The target is a bacterial rhodanese domain-containing protein, with this sequence: MKLTFLFLFTFASFSLSAQETLEDLLQKYNTKNVAYISVQELAMPKTQAIILDAREFNEYQVSHLKNAIPVGYNEFDLQETTLQLNNKQQLIVVYCSLGIRSENIAKKLTKAGYTNVLNLYGGIFEWKNNGFEVYDSTETLTEKIHTFSPEWSKWLTSGEKVFN

The starting design is an 85-residue minibinder: MRPRRHRRFDADFARDIVEWIVEAIREGDDELLREFLEFFKKYGKQRRHFRRILRENPELIEQLEEEGPGDNPEYRKLVEYILSR

Here is the predicted structure of the unmutated complex.
């Protein structure tokens, strides 16, 4: 009787636990106080930003935001990147798959004196999930998104998942 | 205390869009008005969400109409399209 009640309580507890939201995930990983920009704000015609893709190059080649500059994550080179960034007050948006890796890159730029650096909330996954366009290595529209890992692929709910 | 998060198309963001459109009409920036029209034509979900927020915040509709009903055809096309069904 007690064992049966405990078993039902365990199922009920698991079922009653709030599913992890994107907000929950980002709060767990993102501790550096980098401000966000939403995908909707970045997509607006008024928004003028330099967009940095802080993923591995093979992820960028599958698809990326229009005009995104590939800066890498594991191979990120601050000096090489800043040679491409003339104005320290210009709006810079850094993105990755979800906004976890890109917080680290955004922080490095902020420490280097860039005063207007934002992290794309939910990264390219959120961008695609909201119906915004991505481009392949020939700068042609594609539905493909590199999922980074099987674990993270659940956060991508639109487009064609690619894992290579 | 956490910083404020800007993760959604909310009323504060809708106010910013209204202000950008009003600024574009005041400056005679017809190309920006056309870009907004093309954006909302391309992204119907974003337009429908914006329209819903405008209906819930009628002062934003008043702001659009007060600044824009003059002779600018690009502004008229944009506002009519945003508010259409």
């Amino acid at each position: 009787m007690k064992l049966t009640f405990l078993f039902l309580f365990t199922f009920a507890s698991f079922s009653l636990s709030a599913q992890e939201t994107l907000e929950d995930l980002l709060q767990k990983y993102n501790t550096k106080n980098v401000a966000y920009i939403s995908v909707q704000e970045l997509a607006m015609p008024k928004t003028q930003a330099i967009i940095l893709d802080a993923r591995e190059f093979n992820e960028y080649q599958v698809s990326h935001l229009k005009n995104a500059i590939p800066v890498g994550y594991n191979e990120f080179d601050l000096q090489e990147t800043t040679l491409q960034l003339n104005n320290k007050q210009q709006l810079i948006v850094v993105y990755c798959s979800l906004g976890i890796r890109s917080e680290n890159i955004a922080k490095k730029l902020t420490k280097a004196g860039y005063t207007n650096v934002l992290n794309l909330y939910g990264g390219i996954f959120e961008w695609k999930n909201n119906g915004f366009e991505v481009y392949d290595s020939t700068e042609t529209l594609t539905e493909k998104i590199h999922t980074f890992s099987p674990e993270w692929s659940k956060w991508l709910t639109s487009g064609e998942k690619v894992f290579n | 205390m956490r910083p404020r998060r800007h993760r959604r198309f909310d009323a504060d963001f809708a106010r910013d869009i209204v202000e950008w459109i009003v600024e574009a009409i005041r400056e005679g920036d017809d190309e920006l008005l056309r870009e907004f029209l093309e954006f909302f034509k391309k992204y119907g979900k974003q337009r429908r969400h914006f329209r819903r927020i405008l209906r819930e915040n009628p002062e934003l509709i008043e702001q659009l109409e007060e600044e824009g009903p003059g002779d600018n055809p690009e502004y008229r096309k944009l506002v009519e399209y945003i508010l259409s069904r």

The site centres on target Q40, E41 and A43, which lie in a helix, and the loop residues M44, P45 and K46 that follow. The binder's first two helices cover this stretch, and its residues 39 to 46 extend the interface to target F132 and E133. The binder's N-terminal loop runs past target S38 and reaches Y121 and E23.

Each mutant is made from the best design so far, the template, and is compared with it. All structures and outcomes here are computed predictions, and none is a laboratory measurement.

The first mutant combines H6N in the N-terminal loop with F39K in helix 2, and it comes out far behind in the prediction. In the template, binder H6 shares a backbone hydrogen bond with target S38, while binder F39 rests against target A43, M44, P45 and F132. The mutant cannot be placed reliably on the target. A charged lysine in that nonpolar patch is a plausible cause, though its effect cannot be separated from that of H6N.

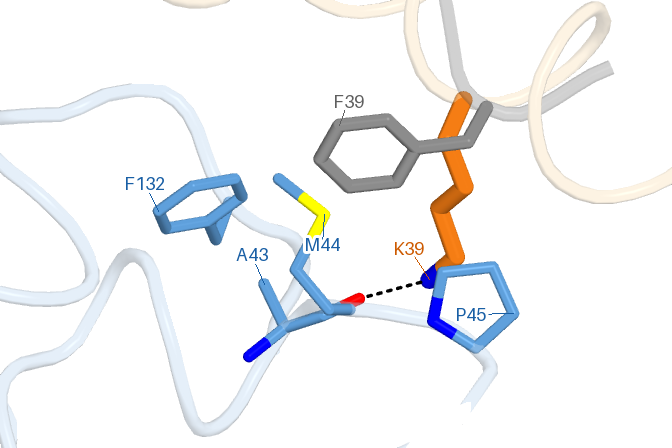
F39K beside target A43, M44, P45 and F132, with the old side chain in gray, the new one in orange and target residues in blue. The close-ups each come from a single predicted structure, whose polar contacts are dashed; the text follows the consensus of the predictions, so the two can differ.

E23T, in binder helix 1, leaves the modelled interaction about the same. The glutamate only grazes target K46, and threonine makes no lasting contact, so there seems to be little to lose. The template stays.

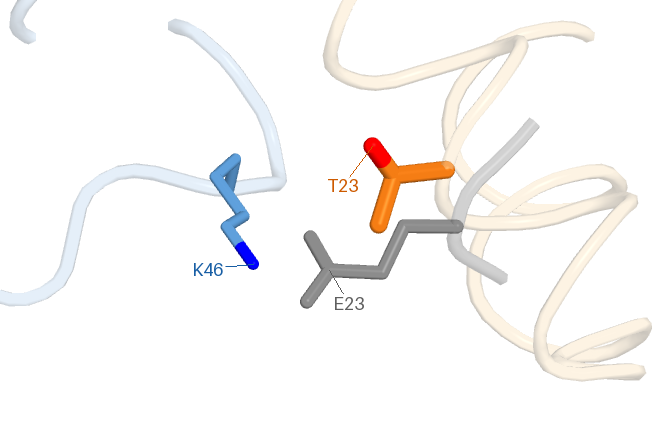
Binder mutation E23T, with target K46.

R7I, in the N-terminal loop, comes out ahead in the prediction. The arginine forms a salt bridge with target E23 and leans on target Y121. Isoleucine gives up the bridge but touches both Y36 and Y121 of the target. A branched hydrocarbon apparently suits these two aromatic rings well enough to outweigh the lost charge pair. This mutant becomes the template.

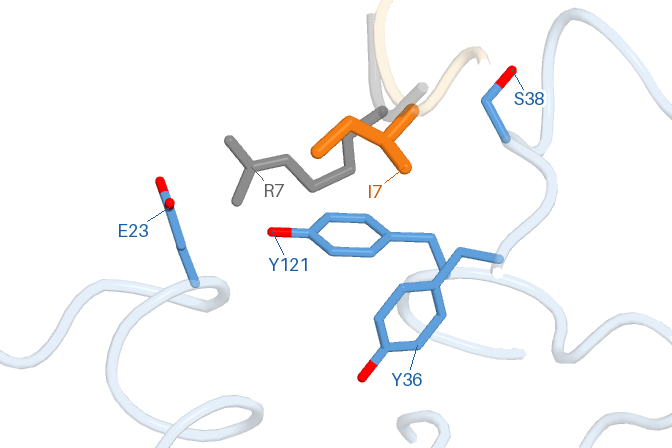
R7I, with target E23, Y36, S38 and Y121.

With R2V, near the binder's N-terminus, the prediction is essentially unchanged. Arginine brushes target N116, and valine finds no regular partner. The mutation is not kept.

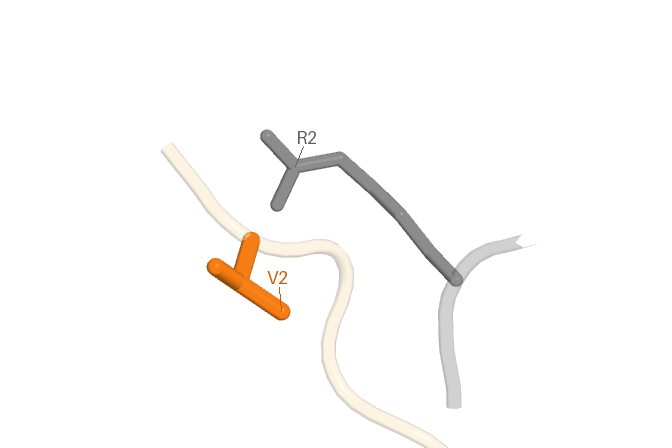
R2V, with the old binder laid onto the new pose and no target residue close enough to draw.

R2K also comes out level with the template and is set aside. Lysine preserves the positive charge but, like valine, has no stable contact. Together, the two mutants suggest that charge at binder position 2 matters little.

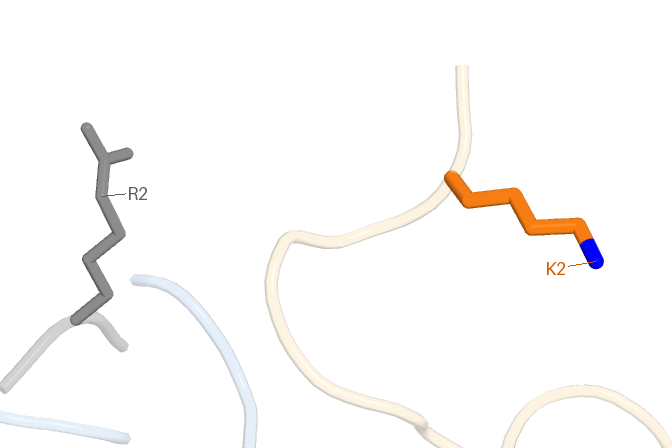
R2K, with the old binder superimposed on the new pose.

M1S makes no appreciable difference to the modelled interaction. Neither side chain engages the target from the tip of the loop. The backbone of binder H6 picks up a hydrogen bond to target S38 without evident benefit, and the template is unchanged.

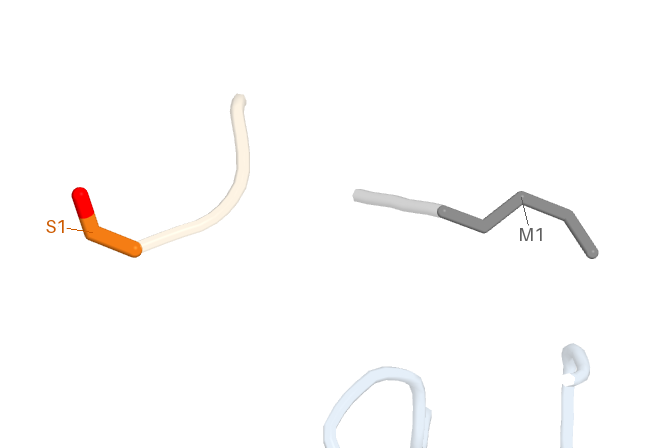
M1S, with the old binder overlaid on the new pose.

With F13L, in helix 1, the modelled interaction gets stronger. Phenylalanine lies against target Q40, E41 and M44, whereas the smaller leucine touches only Q40 and E41. Binder F9 now reaches target M44, and binder R8 forms a salt bridge with target E23. Less bulk may let these neighbours settle more favorably, even though binder D16 ends up near the like charge of target E41. F13L joins R7I in the template.

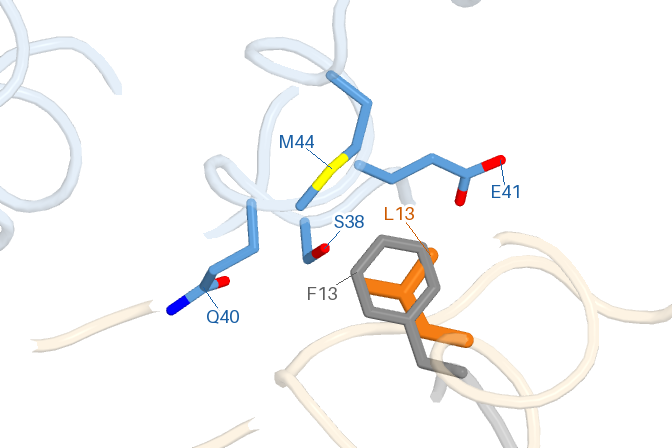
F13L, with target S38, Q40, E41 and M44.

The pair I7M, in the loop, and L32P, in helix 2, comes out behind in the prediction. Methionine keeps target Y121 but loses Y36, and proline gives up leucine's contacts with target P45 and K46. The bridge from binder R8 to target E23 also goes, although binder L13 and F36 gain target M44 and K46, respectively. Proline tends to disrupt helices and methionine is more flexible than isoleucine, so either mutation could be responsible.

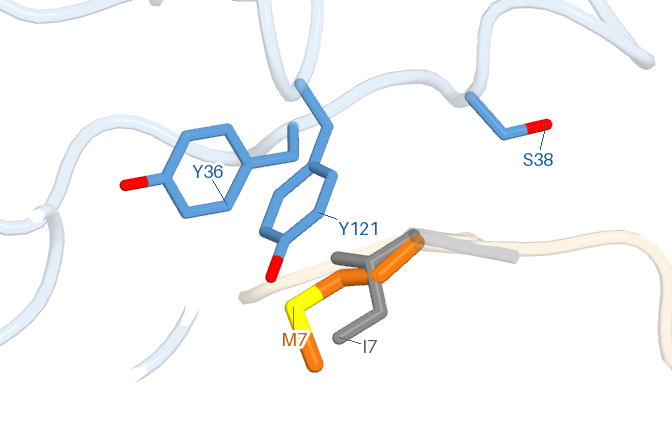
I7M, with target Y36, S38 and Y121.

K42Y, in helix 2, ties with the template in the prediction and is not carried forward. Lysine forms a salt bridge with target E133, while tyrosine lies against the same glutamate and hydrogen-bonds to it. One kind of polar contact appears to stand in for another.

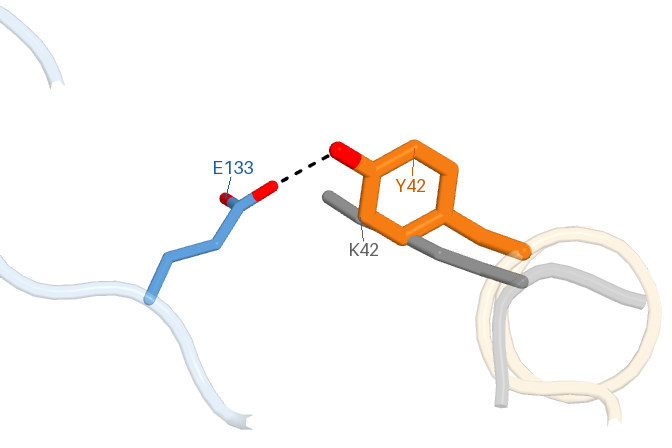
K42Y, with target E133.

Combining E19R in helix 1 with Q46E in helix 3 leaves the modelled interaction much as it was. Binder position 19 has no persistent contact in either form, and binder E46 keeps target F132 while adding Q40. Binder R4 replaces R8 as the partner of target E23, binder F36 reaches target K46, and binder K45 hydrogen-bonds to target N130. Added contacts need not mean a better design, and the template stays.

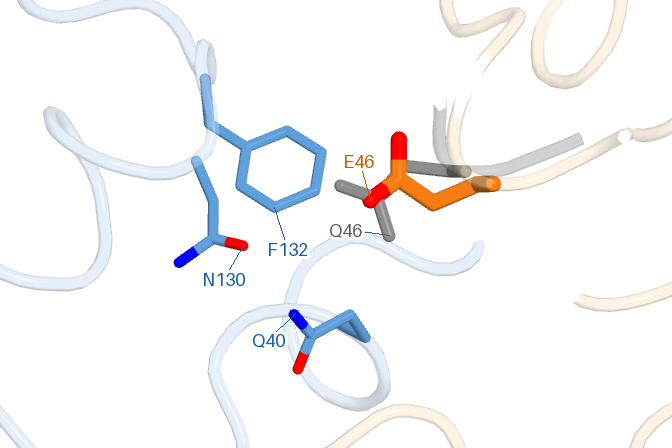
Q46E, with target Q40, N130 and F132.

R5W in the loop, together with Q46S, makes the modelled interaction much weaker. In the template, binder R5 lies along target Y36, I37 and L118 and forms a salt bridge with E41. Tryptophan touches target I37, E41, L91 and L118 but cannot pair charges. The short serine nearly loses target F132, and binder R8 loses its bridge. New contacts from binder H6 to target S38 and E41 evidently do not compensate. The lost salt bridges may explain much of the drop, but neither mutation is tested alone.

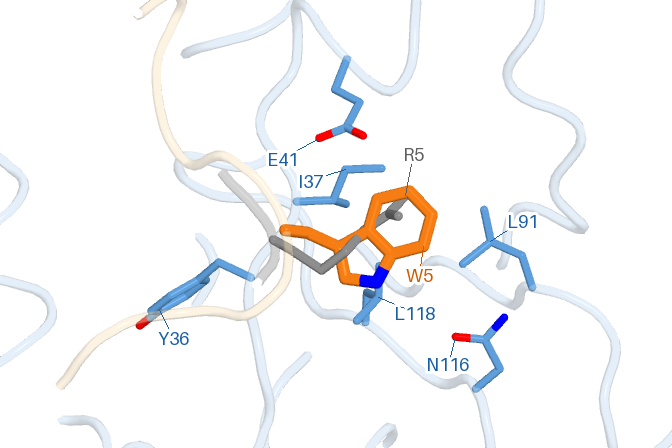
R5W, with target Y36, I37, E41, L91, N116 and L118.

A mutant carrying F9W in the loop and L32A in helix 2 falls far behind in the prediction. Tryptophan meets target Q40 and M44, as phenylalanine does, while alanine no longer reaches target P45 and K46. Binder H6 and Q46 gain hydrogen bonds to target S38 and N130, respectively. Both mutants that replace L32 fare worse, which suggests that the leucine matters, although each carries a second mutation and the larger ring at position 9 could also be costly.

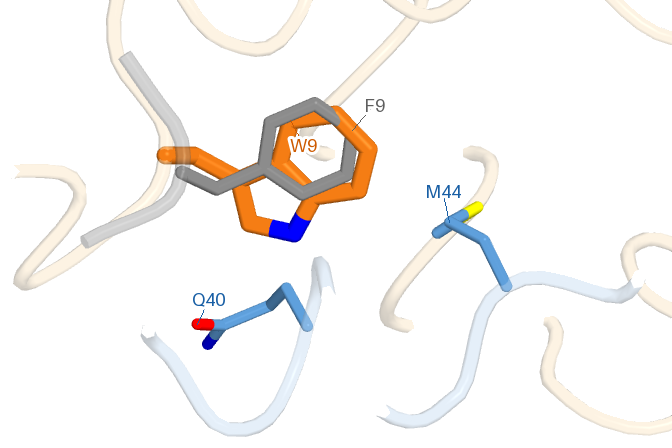
F9W, with target Q40 and M44.

With E23F, in binder helix 1, the modelled interaction gets weaker. The glutamate's glancing contact with target K46 disappears, and phenylalanine establishes none of its own. Threonine loses the same contact without penalty on an earlier template, so the contacts do not explain this result.

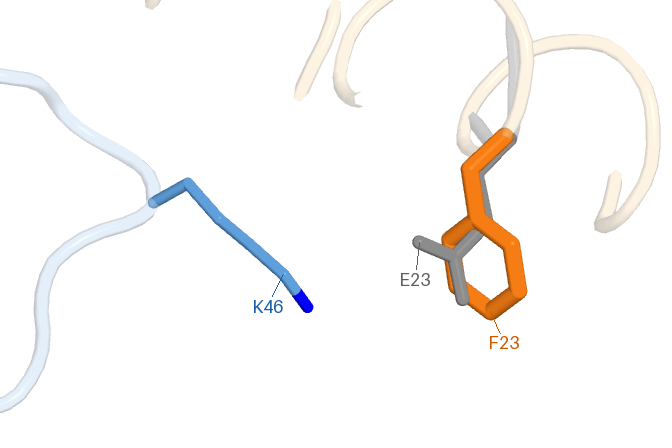
Binder mutation E23F, with target K46.

R5I with Q46M comes out behind in the prediction. Isoleucine only skims target Y36, giving up I37, L118 and the salt bridge to E41, while methionine keeps target F132 and adds Q40. Binder H6 gains a hydrogen bond to target S38, but binder I7 loses target Y36 and binder R8 loses target E23. Read alongside R5W, this suggests that R5 helps seat the whole loop, with the caveat that position 46 changes both times.

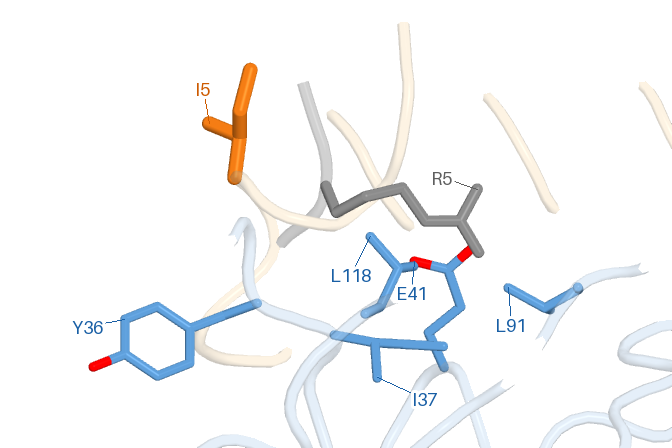
R5I, with target Y36, I37, E41, L91 and L118.

F36Y and F39L, both in helix 2, together weaken the modelled interaction. Tyrosine retains the contact with target P45. Leucine keeps target M44 and P45 but misses A43 and F132. Nearby, binder W20, E23 and Y43 gain target E41, K46 and G131, respectively, and binder D16 moves clear of target E41, while binder F9 loses target M44 and binder L32 loses target K46. Leucine may be too small to span the patch that F39 covers, though the new hydroxyl at position 36 could contribute.

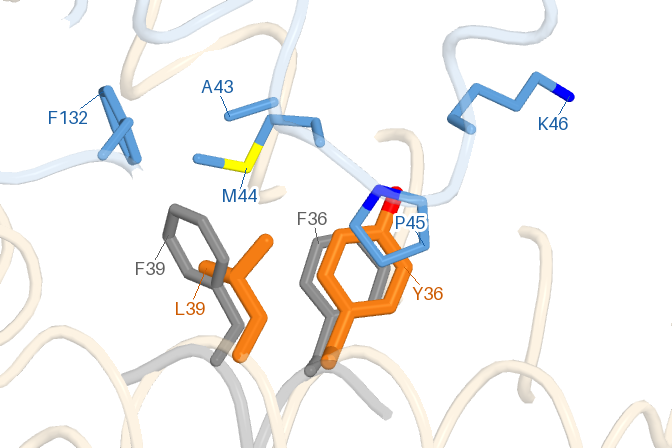
F39L and F36Y, with target A43, M44, P45, K46 and F132.

I25G in helix 1, paired with H49T in helix 3, comes out ahead in the prediction. Neither position has a sustained contact with the target before or after, and the one gain is that binder F36 reaches target K46. A small shift of the helices is conceivable, but the contacts offer no clear explanation, and neither mutation can be credited alone. Both enter the template.

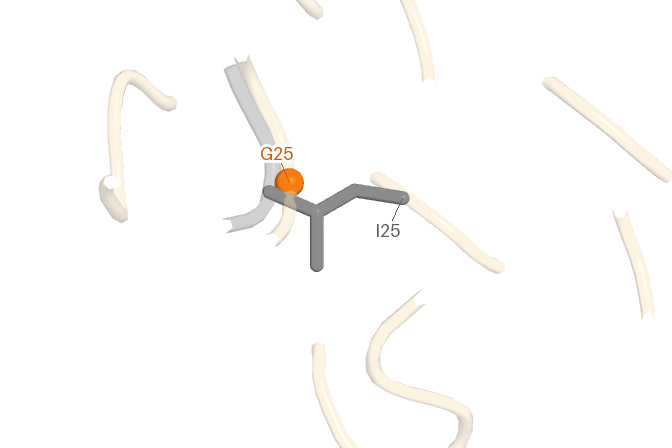
I25G, with no target residue close enough to draw.

P3F, in the N-terminal loop, leaves the prediction about where it was. Proline sits against target A35, which the larger phenylalanine touches only lightly. The ring seems to find no pocket to fill, and the template keeps its proline.

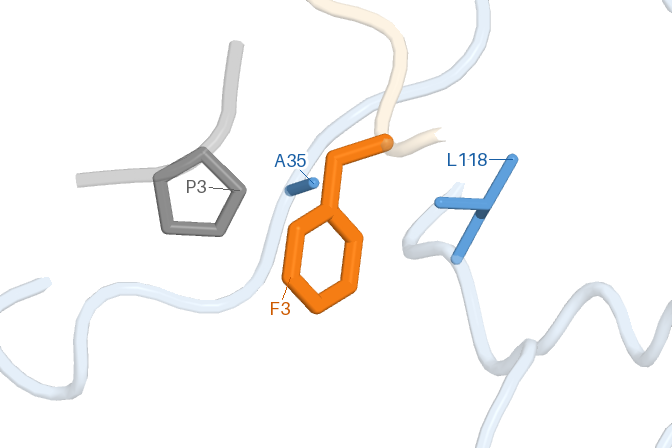
P3F, with target A35 and L118 and the old binder laid onto the new pose.

P3R comes out even with the template and is not adopted. Arginine loses target A35 and finds no replacement, which suggests that this contact contributes little.

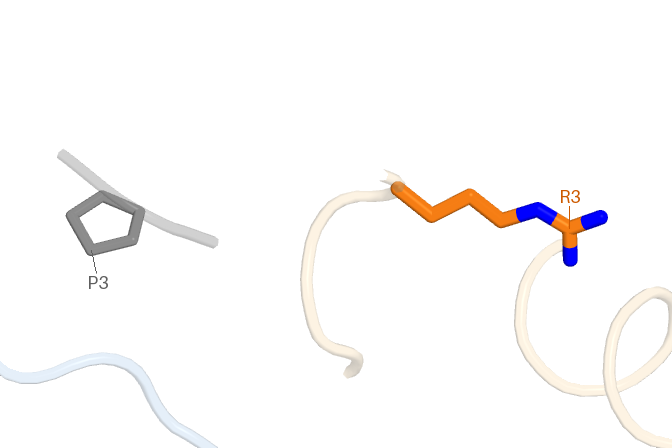
P3R, with the old binder superimposed on the new pose.

The best design overall carries R7I, F13L, I25G and H49T. It comes out far ahead of the start in the prediction, with a confidently modelled interface, and its sequence is: MRPRRHIRFDADLARDIVEWIVEAGREGDDELLREFLEFFKKYGKQRRTFRRILRENPELIEQLEEEGPGDNPEYRKLVEYILSR

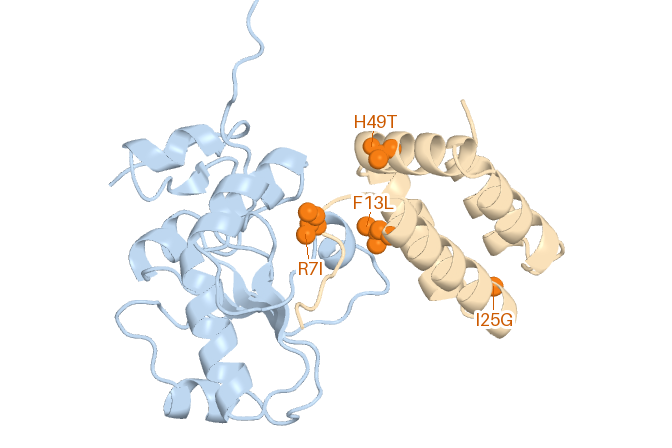
The final complex, with the target in pale blue, the binder in pale orange and the side chains that differ from the start as orange spheres.

Against this target, the predictions favor a nonpolar binder surface wrapped around target M44 and P45. Binder F9, I17, W20, L32, F36 and F39 supply it, with the ring of F39 extending to target A43 and F132. An aromatic residue at 39 and a leucine at 32 appear worth keeping, although that evidence comes from double mutants. Larger is not always better, since leucine is preferred to phenylalanine at binder position 13, beside target Q40 and E41.

In the binder's N-terminal loop, the predictions favor isoleucine at 7, against target Y36 and Y121, and probably arginine at 5, paired with target E41. These are accompanied by a backbone hydrogen bond from binder H6 to target S38 and a salt bridge from binder R8 to target E23. Binder positions 1 to 3 tolerate the substitutions tried, and either lysine or tyrosine at 42 serves target E133. Away from the interface, binder G25 and T49 are favored as a pair.

The predictions argue against phenylalanine at binder position 23 and, less directly, against a charged or smaller side chain at 39, proline or alanine at 32, and a nonpolar replacement for the arginine at 5.